A binder for this site on bacterial peptide deformylase has to solve a mixed chemical problem. Glutamates and arginines lie among hydrophobic side chains and exposed loop backbone, so the binder must cover nonpolar surface without burying charges or hydrogen-bonding groups unpaired.

The target sequence is: MSKLALSIYGDKVLREKGEEVDDFGEKIRYFFDNMVETMIVEGGVGLAAPQVGVSRRIAVVNPEPENEKTLIRMANPRIIATSDETETMEEGCLSIPGIRGDVIRSRAIEVLYQDEEGKEYKLEAEGLLARIIQHEIDHLNGVLFIDHLSTAKKLLIKPKLRKLREGR

The starting binder is a nanobody: QVQLVESGGGLVRTGGSLRLSCAASGSISRSYTTKWYRQAPGLQREWIATIAANGKPYYASSVEGRFTGSRENEETVYLYLNNLEPEDTAVYYCEVVVPPWGFRYWGQGTQVTVSS

The predicted pose of the binder on its target:
């Protein structure tokens, strides 16, 4: 297994919609393993395939980084229900270093997904886990957390975003 | 606010060993990740090791087998540099990555110089 290179803000892949996975097998299992190692080595709690240059509907999440049992491998994740209740919390992103901001998201979700073998699951998530999953599914749709920021905050971060894009 | 202090650098002969430390203080979770980098004069900063939140170490191929990382406690991580060569001469930096959103904090670096 090896660490994959991260896509950084400005890379076109971060704005693409990921393709569905239907080719489960050794290559997909290996890619999931590389995604997990990359998330761990970079110190994240979530990672989506576009963040490593791959336009596929694949994500890995772990709300408790020290606990291997809370790691979830997700192919083709799809939110099927959201709570009316929302929560505002500060977010950041491995692909947008140095930028933070408040994002409103549903407090609870139900998500359908497949594991690395293609086995189907339904997960009821709330709190931090729900937020991480919503954040990663956004990546699969070419949506970044900065898209959810207030107009004022978007204006404030524009110079930093320009620097990130130009440094590519 | 997180503050990081690297220490343990110095001058050593080829084949020698050093122990670097990265001490983190401030309001941080013990589940954070520590990454080690080095930067030789005129070169870009190179990732060399990660000590994950669970204490597991990961290494770049350039140092695997010679360098060993470990977590001492919630505040301190060590990087043991063995069988040093002149090419290992660099400023060594630690970076702490704090969950959940990967906020990064850097130390000021410690110089390692390997003489012939």
């Amino acid at each position: 297994m090896s660490k994959l290179a991260l896509s950084i803000y400005g890379d076109k892949v971060l704005r693409e919609k990921g393709e569905e996975v239907d080719d489960f097998g050794e290559k997909i299992r290996y890619f999931f393993d590389n995604m997990v190692e990359t998330m761990i080595v970079e110190g994240g709690v979530g990672l989506a395939a576009p963040q490593v240059g791959v336009s596929r509907r694949i994500a890995v999440v772990n709300p408790e980084p020290e606990n291997e049992k809370t790691l979830i491998r997700m192919a083709n994740p799809r939110i099927i229900a959201t709570s009316d209740e929302t929560e505002t919390m500060e977010e950041g992103c491995l692909s947008i270093p140095g930028i933070r901001g408040d994002v409103i998201r549903s407090r609870a979700i139900e998500v359908l997904y497949q594991d690395e073998e293609g086995k189907e699951y339904k997960l009821e998530a709330e709190g931090l886990l729900a937020r991480i999953i919503q954040h990663e599914i956004d990546h699969l749709n070419g949506v970044l957390f900065i898209d959810h920021l207030s107009t004022a905050k978007k204006l404030l971060i524009k110079p930093k975003l320009r620097k990130l894009r130009e440094g590519r | 606010q997180v503050q990081l202090v690297e220490s343990g650098g110095g001058l050593v002969r080829t084949g020698g060993s050093l122990r670097l430390s990265c001490a983190a203080s401030g309001s941080i979770s013990r589940s954070y990740t520590t990454k080690w980098y080095r930067q030789a004069p005129g070169l870009q900063r190179e990732w060399i090791a990660t000590i994950a939140a669970n204490g597991k170490p990961y290494y770049a191929s350039s140092v695997e087998g010679r360098f060993t990382g470990s977590r001492e406690n919630e505040e301190t991580v060590y990087l043991y540099l063995n069988n040093l060569e002149p090419e290992d001469t660099a400023v060594y930096y630690c970076e702490v990555v704090v969950p959940p959103w990967g906020f990064r904090y850097w130390g000021q670096g410690t110089q390692v110089t390997v003489s012939s």

Numbering runs sequentially along each chain and follows no antibody scheme. All structures and shifts in binding here are computed predictions, unconfirmed by measurement.

At the start, the binder's CDR1 and CDR2 loops meet the target around I40 to G43 and P65 to E68, while CDR3 extends toward target E90, R100 and the helix bearing R131. Each trial makes one change to the reference, the best design so far, which is initially the starting nanobody.

Trial 1, T50W in CDR2, gives a large predicted loss. The threonine rests against target V41 and hydrogen bonds to its backbone. The tryptophan variant cannot be placed reliably on the target, so its contacts are unknown, but an indole ring probably needs more room than this position offers.

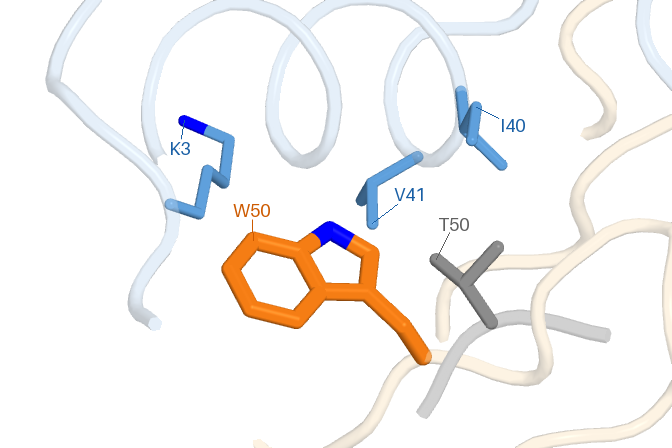
T50W is shown with target K3, I40 and V41, with the old side chain gray, the new one orange and target residues blue. Throughout, dashed lines are the polar contacts of just the one model drawn; some don't hold up in repeat predictions, and the text doesn't count them.

In trial 2, P57A is expected to hurt binding. This CDR2 proline has no lasting contact with the target, and the alanine variant's binding mode is uncertain, so contacts do not explain the result. Proline restricts the backbone and may help to position its binder neighbors K56 and Y58.

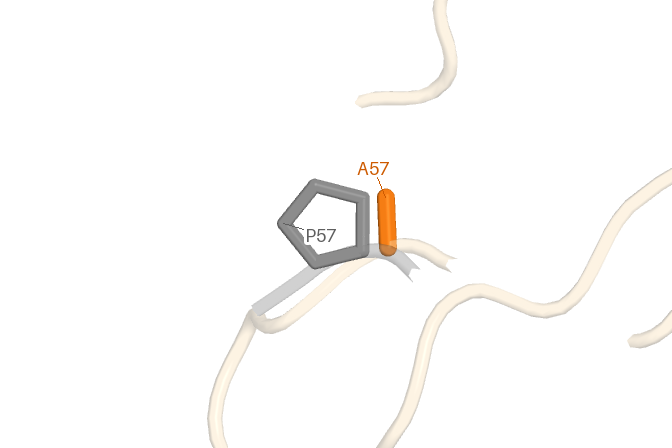
P57A is shown with no target residue near enough to be drawn.

Trial 3 makes N54Q, also in CDR2, and is predicted to be strongly deleterious. The asparagine lies against target E66, whereas glutamine yields no dependable complex. Because the amide is retained, the extra methylene is the likely difficulty, adding reach and flexibility where a short side chain fits.

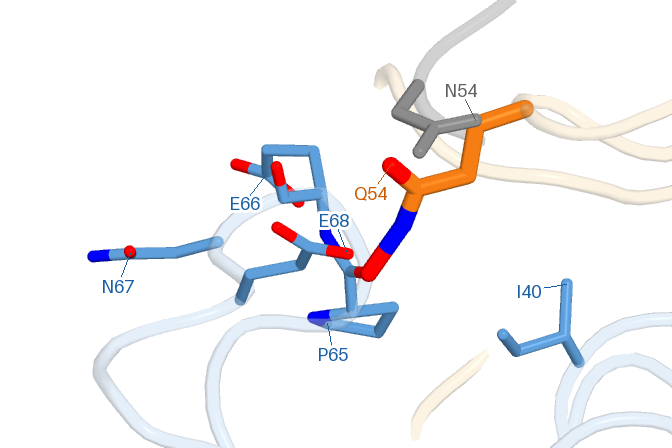
N54Q appears with target I40, P65, E66, N67 and E68.

Trial 4 tests T50M, and the predicted loss is large. Threonine's packing and hydrogen bond at target V41 give way to an uncertain binding mode. Methionine is flexible and hydrophobic, yet fares as tryptophan does, which suggests that the space beside V41 is too small for either.

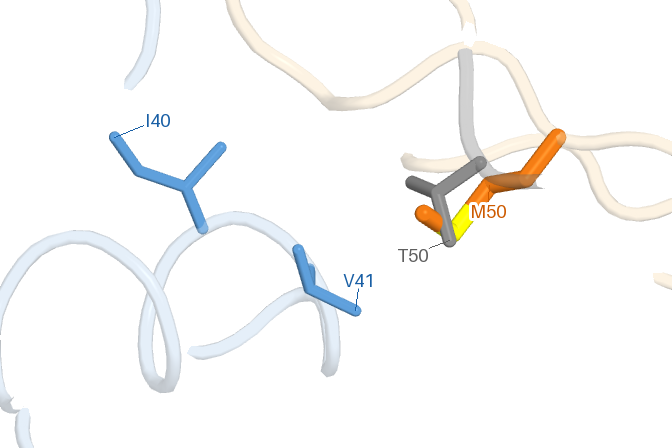
T50M is drawn beside target I40 and V41.

In trial 5, W101L in CDR3 is predicted to be roughly neutral and is not kept. The tryptophan hydrogen bonds to the backbone of target E90 and touches E91, G92, R131, I132 and H135. Leucine instead has a backbone hydrogen bond to target R100, and the salt bridge from binder K56 to target E68 disappears. The contacts do not explain why giving up so much costs so little.

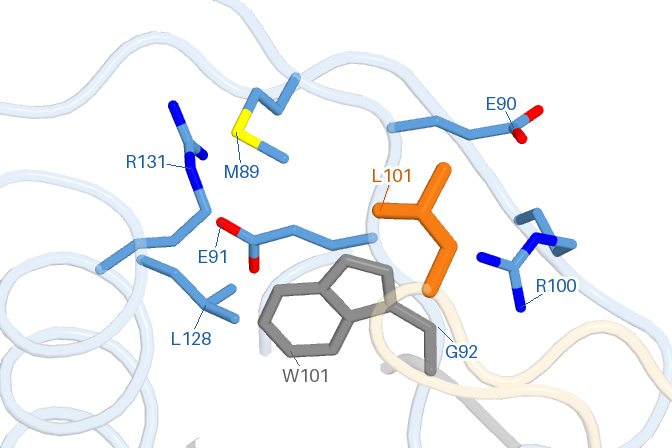
W101L is shown among target residues including E90, E91, G92, R100 and R131.

Trial 6, Y58E in CDR2, is expected to hurt considerably. The tyrosine lies across E37, I40 and V41 on a target helix. No trustworthy complex emerges with glutamate, which would remove the aromatic surface and could bring a negative charge close to target E37.

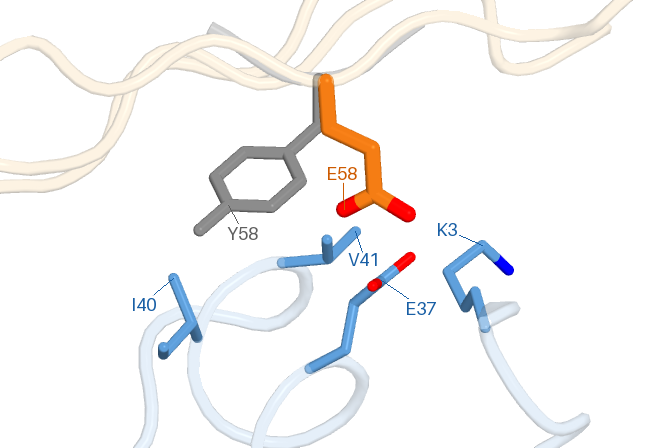
Y58E is laid onto the earlier design's pose, beside target K3, E37, I40 and V41.

With V97I in CDR3, trial 7 brings a predicted loss. The valine sits against target G43, where the lack of a side chain allows a close approach to the backbone. The isoleucine variant has no well-defined placement, and even one added carbon may crowd this contact.

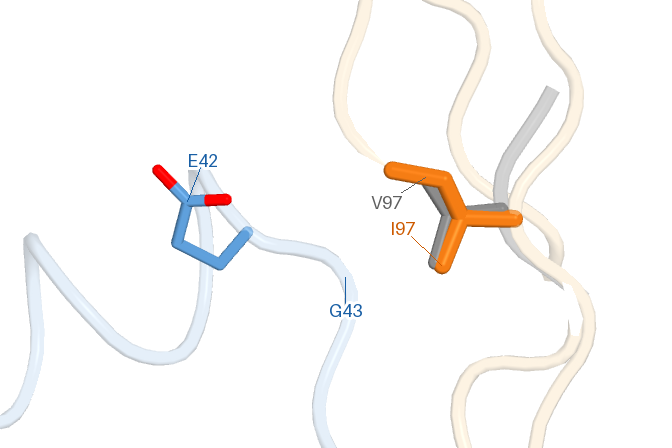
V97I appears next to target E42 and G43.

Trial 8, G102A in CDR3, brings a predicted gain. Glycine makes no consistent target contact, while alanine reaches target L94. A methyl group suits that hydrophobic partner and may also limit the loop's flexibility. The salt bridge from binder K56 to target E68 is lost, but the variant still becomes the reference.

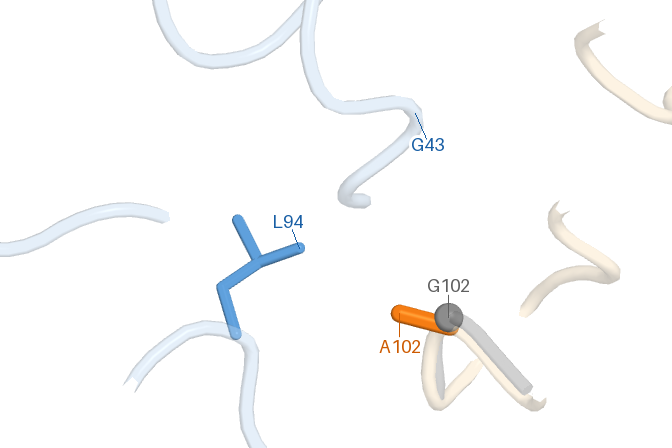
G102A appears next to target G43 and L94.

In trial 9, V97Q is predicted to be strongly deleterious. Valine's contact with target G43 has no reliably modelled replacement. Glutamine is both longer and polar, so it may add a poorly satisfied amide to the crowding suspected for isoleucine.

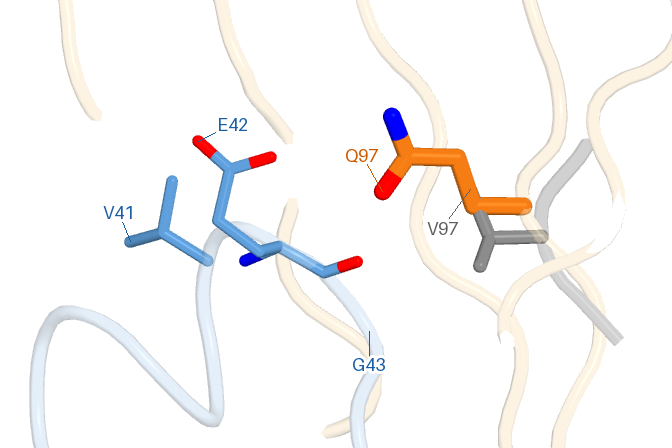
V97Q is drawn with target V41, E42 and G43.

Trial 10 makes S31G in CDR1, with essentially no predicted effect. Serine rests against target E66, and glycine forms a backbone hydrogen bond to the same residue. One interaction may compensate for the other, and the reference keeps its serine.

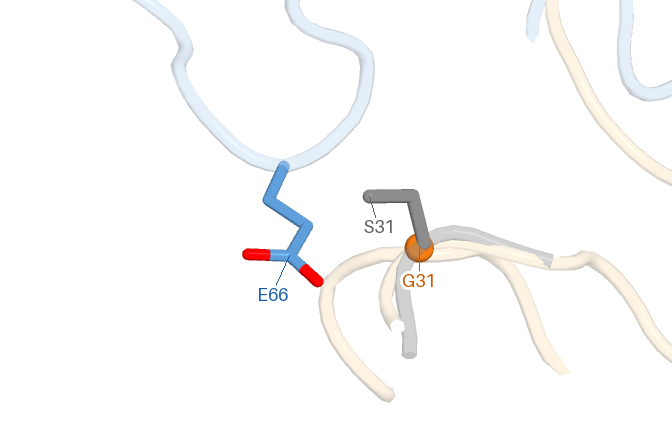
S31G is shown beside target E66.

For T33H in CDR1, trial 11 returns a large predicted loss. Like binder V97, the threonine fits against target G43. The histidine variant cannot be positioned with confidence, and a plausible reading is that its ring holds the binder away from a surface that compact side chains can approach closely.

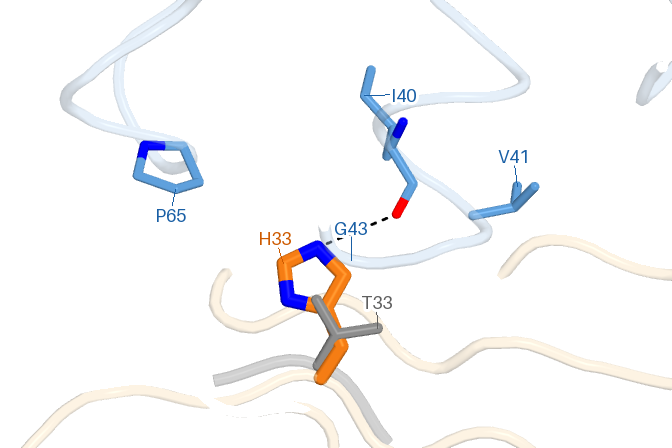
T33H is drawn with target I40, V41, G43 and P65.

Trial 12, Y58A, is expected to hurt greatly. Alanine removes the ring that covers target E37, I40 and V41, and the resulting complex is uncertain. Since alanine adds no charge, repulsion cannot account for both changes tried here. Lost aromatic packing is the simpler shared explanation.

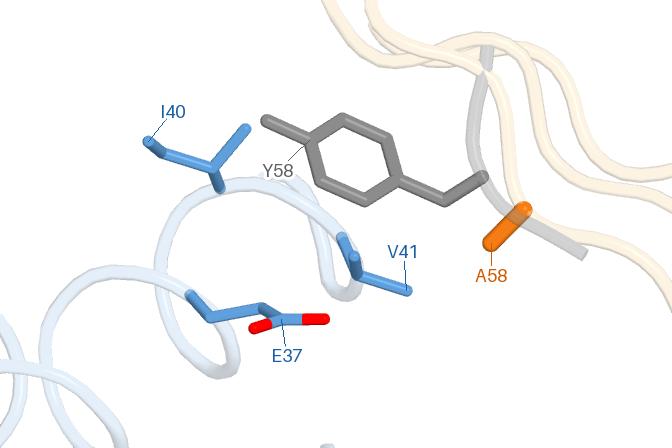
Y58A appears with target E37, I40 and V41.

In trial 13, F103R in CDR3 is predicted to be beneficial. Phenylalanine lies against target E90 and R100. Arginine keeps the R100 contact and forms a salt bridge with E90, which apparently outweighs having two positive charges close together. Elsewhere, binder W101 gains a backbone hydrogen bond to target R100, binder Y105 loses its hydrogen bond to that residue, and binder A102 leaves target L94. The benefit may therefore involve a loop adjustment as well as charge pairing. The reference is now G102A/F103R.

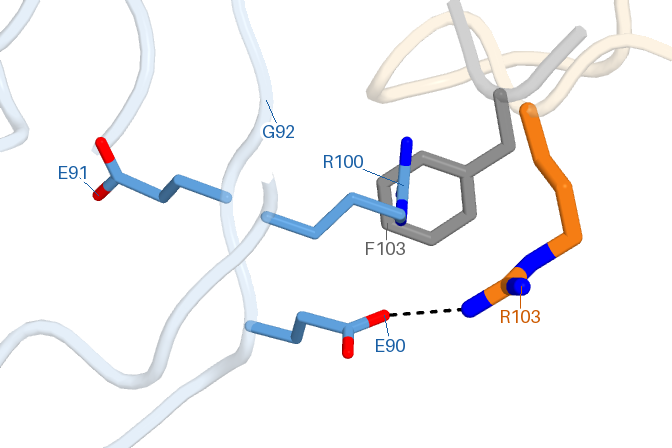
F103R is shown with target E90, E91, G92 and R100.

Trial 14 tests K35Y in CDR1 and gives a large predicted loss. The lysine forms a salt bridge with target E42, while the tyrosine variant has no dependable bound arrangement. A bulky, neutral ring cannot supply that charge pairing and may leave the glutamate covered without a partner.

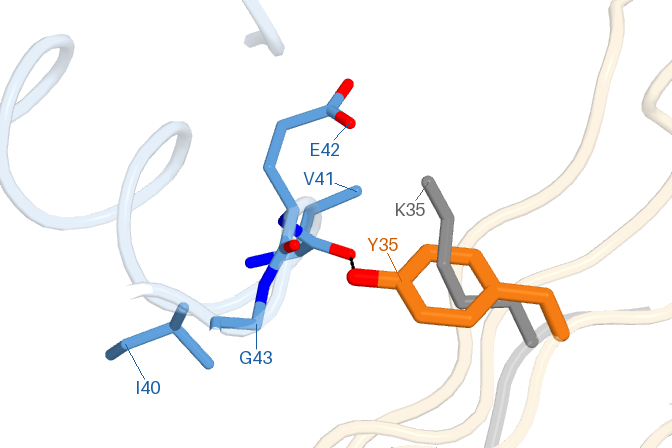
K35Y is drawn beside target I40, V41, E42 and G43.

Trial 15, R104S in CDR3, is expected to help. Although this arginine pairs with target E42 in the starting design, in the reference it only grazes target E42 and L94. Serine makes no persistent contact, so no new interaction explains the result. Removing a long, little-used cation next to binder R103 may ease the loop's fit. The change joins the reference.

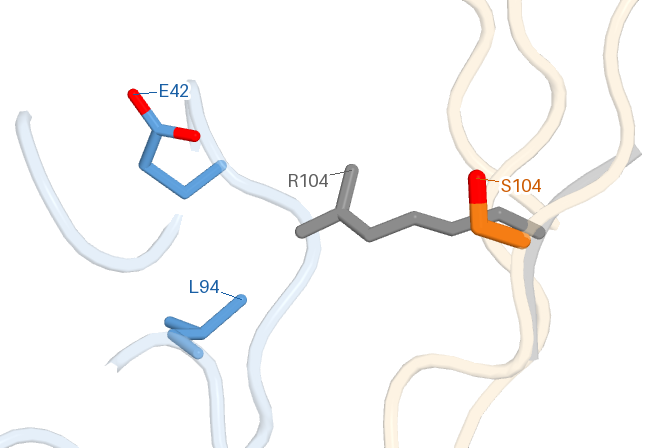
R104S appears with target E42 and L94.

In trial 16, T50A is predicted to be about neutral, and threonine stays. Alanine still touches target V41 but lacks the hydrogen bond to its backbone. That bond thus seems dispensable, which supports excess size as the reason for the predicted losses with tryptophan and methionine.

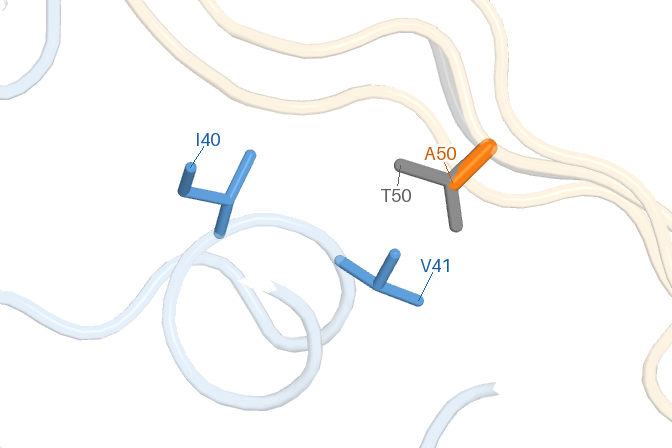
T50A is shown next to target I40 and V41.

The best design overall is G102A/F103R/R104S, with a large predicted gain over the start and a confidently modelled interface. Its sequence is: QVQLVESGGGLVRTGGSLRLSCAASGSISRSYTTKWYRQAPGLQREWIATIAANGKPYYASSVEGRFTGSRENEETVYLYLNNLEPEDTAVYYCEVVVPPWARSYWGQGTQVTVSS

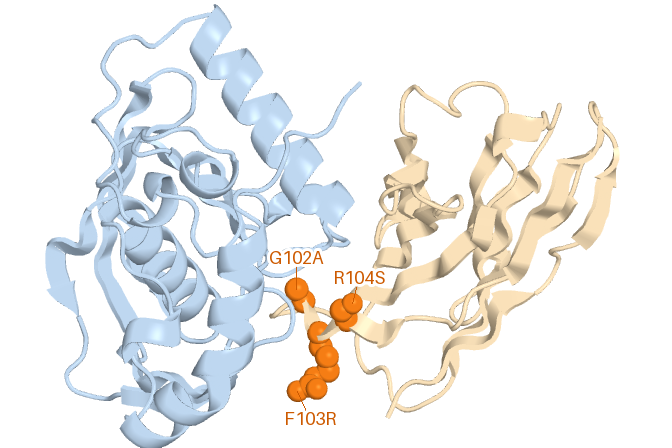
The final complex is shown with the target pale blue, the binder pale orange and side chains that differ from the start as orange spheres.

The predictions favor a binder that fits closely around target I40 to G43. That means an aromatic ring at binder position 58 over target I40 and V41, a lysine at 35 paired with target E42, and compact side chains at 33, 50 and 97. Threonine or alanine serves at 50, whereas every enlargement tried at these three positions is expected to hurt. In CDR2, the short N54 and the rigid P57 are also best retained.

In CDR3, the predictions favor alanine over glycine at 102, arginine at 103 facing target E90 and, with those in place, serine over arginine at 104. Binder W101 covers a broad patch, yet leucine is predicted to do about as well in the starting design, so extensive contact alone does not establish that a residue is essential. The changes to avoid are those that add bulk near target V41 and G43, strip the ring from binder position 58, or take away the lysine that partners target E42.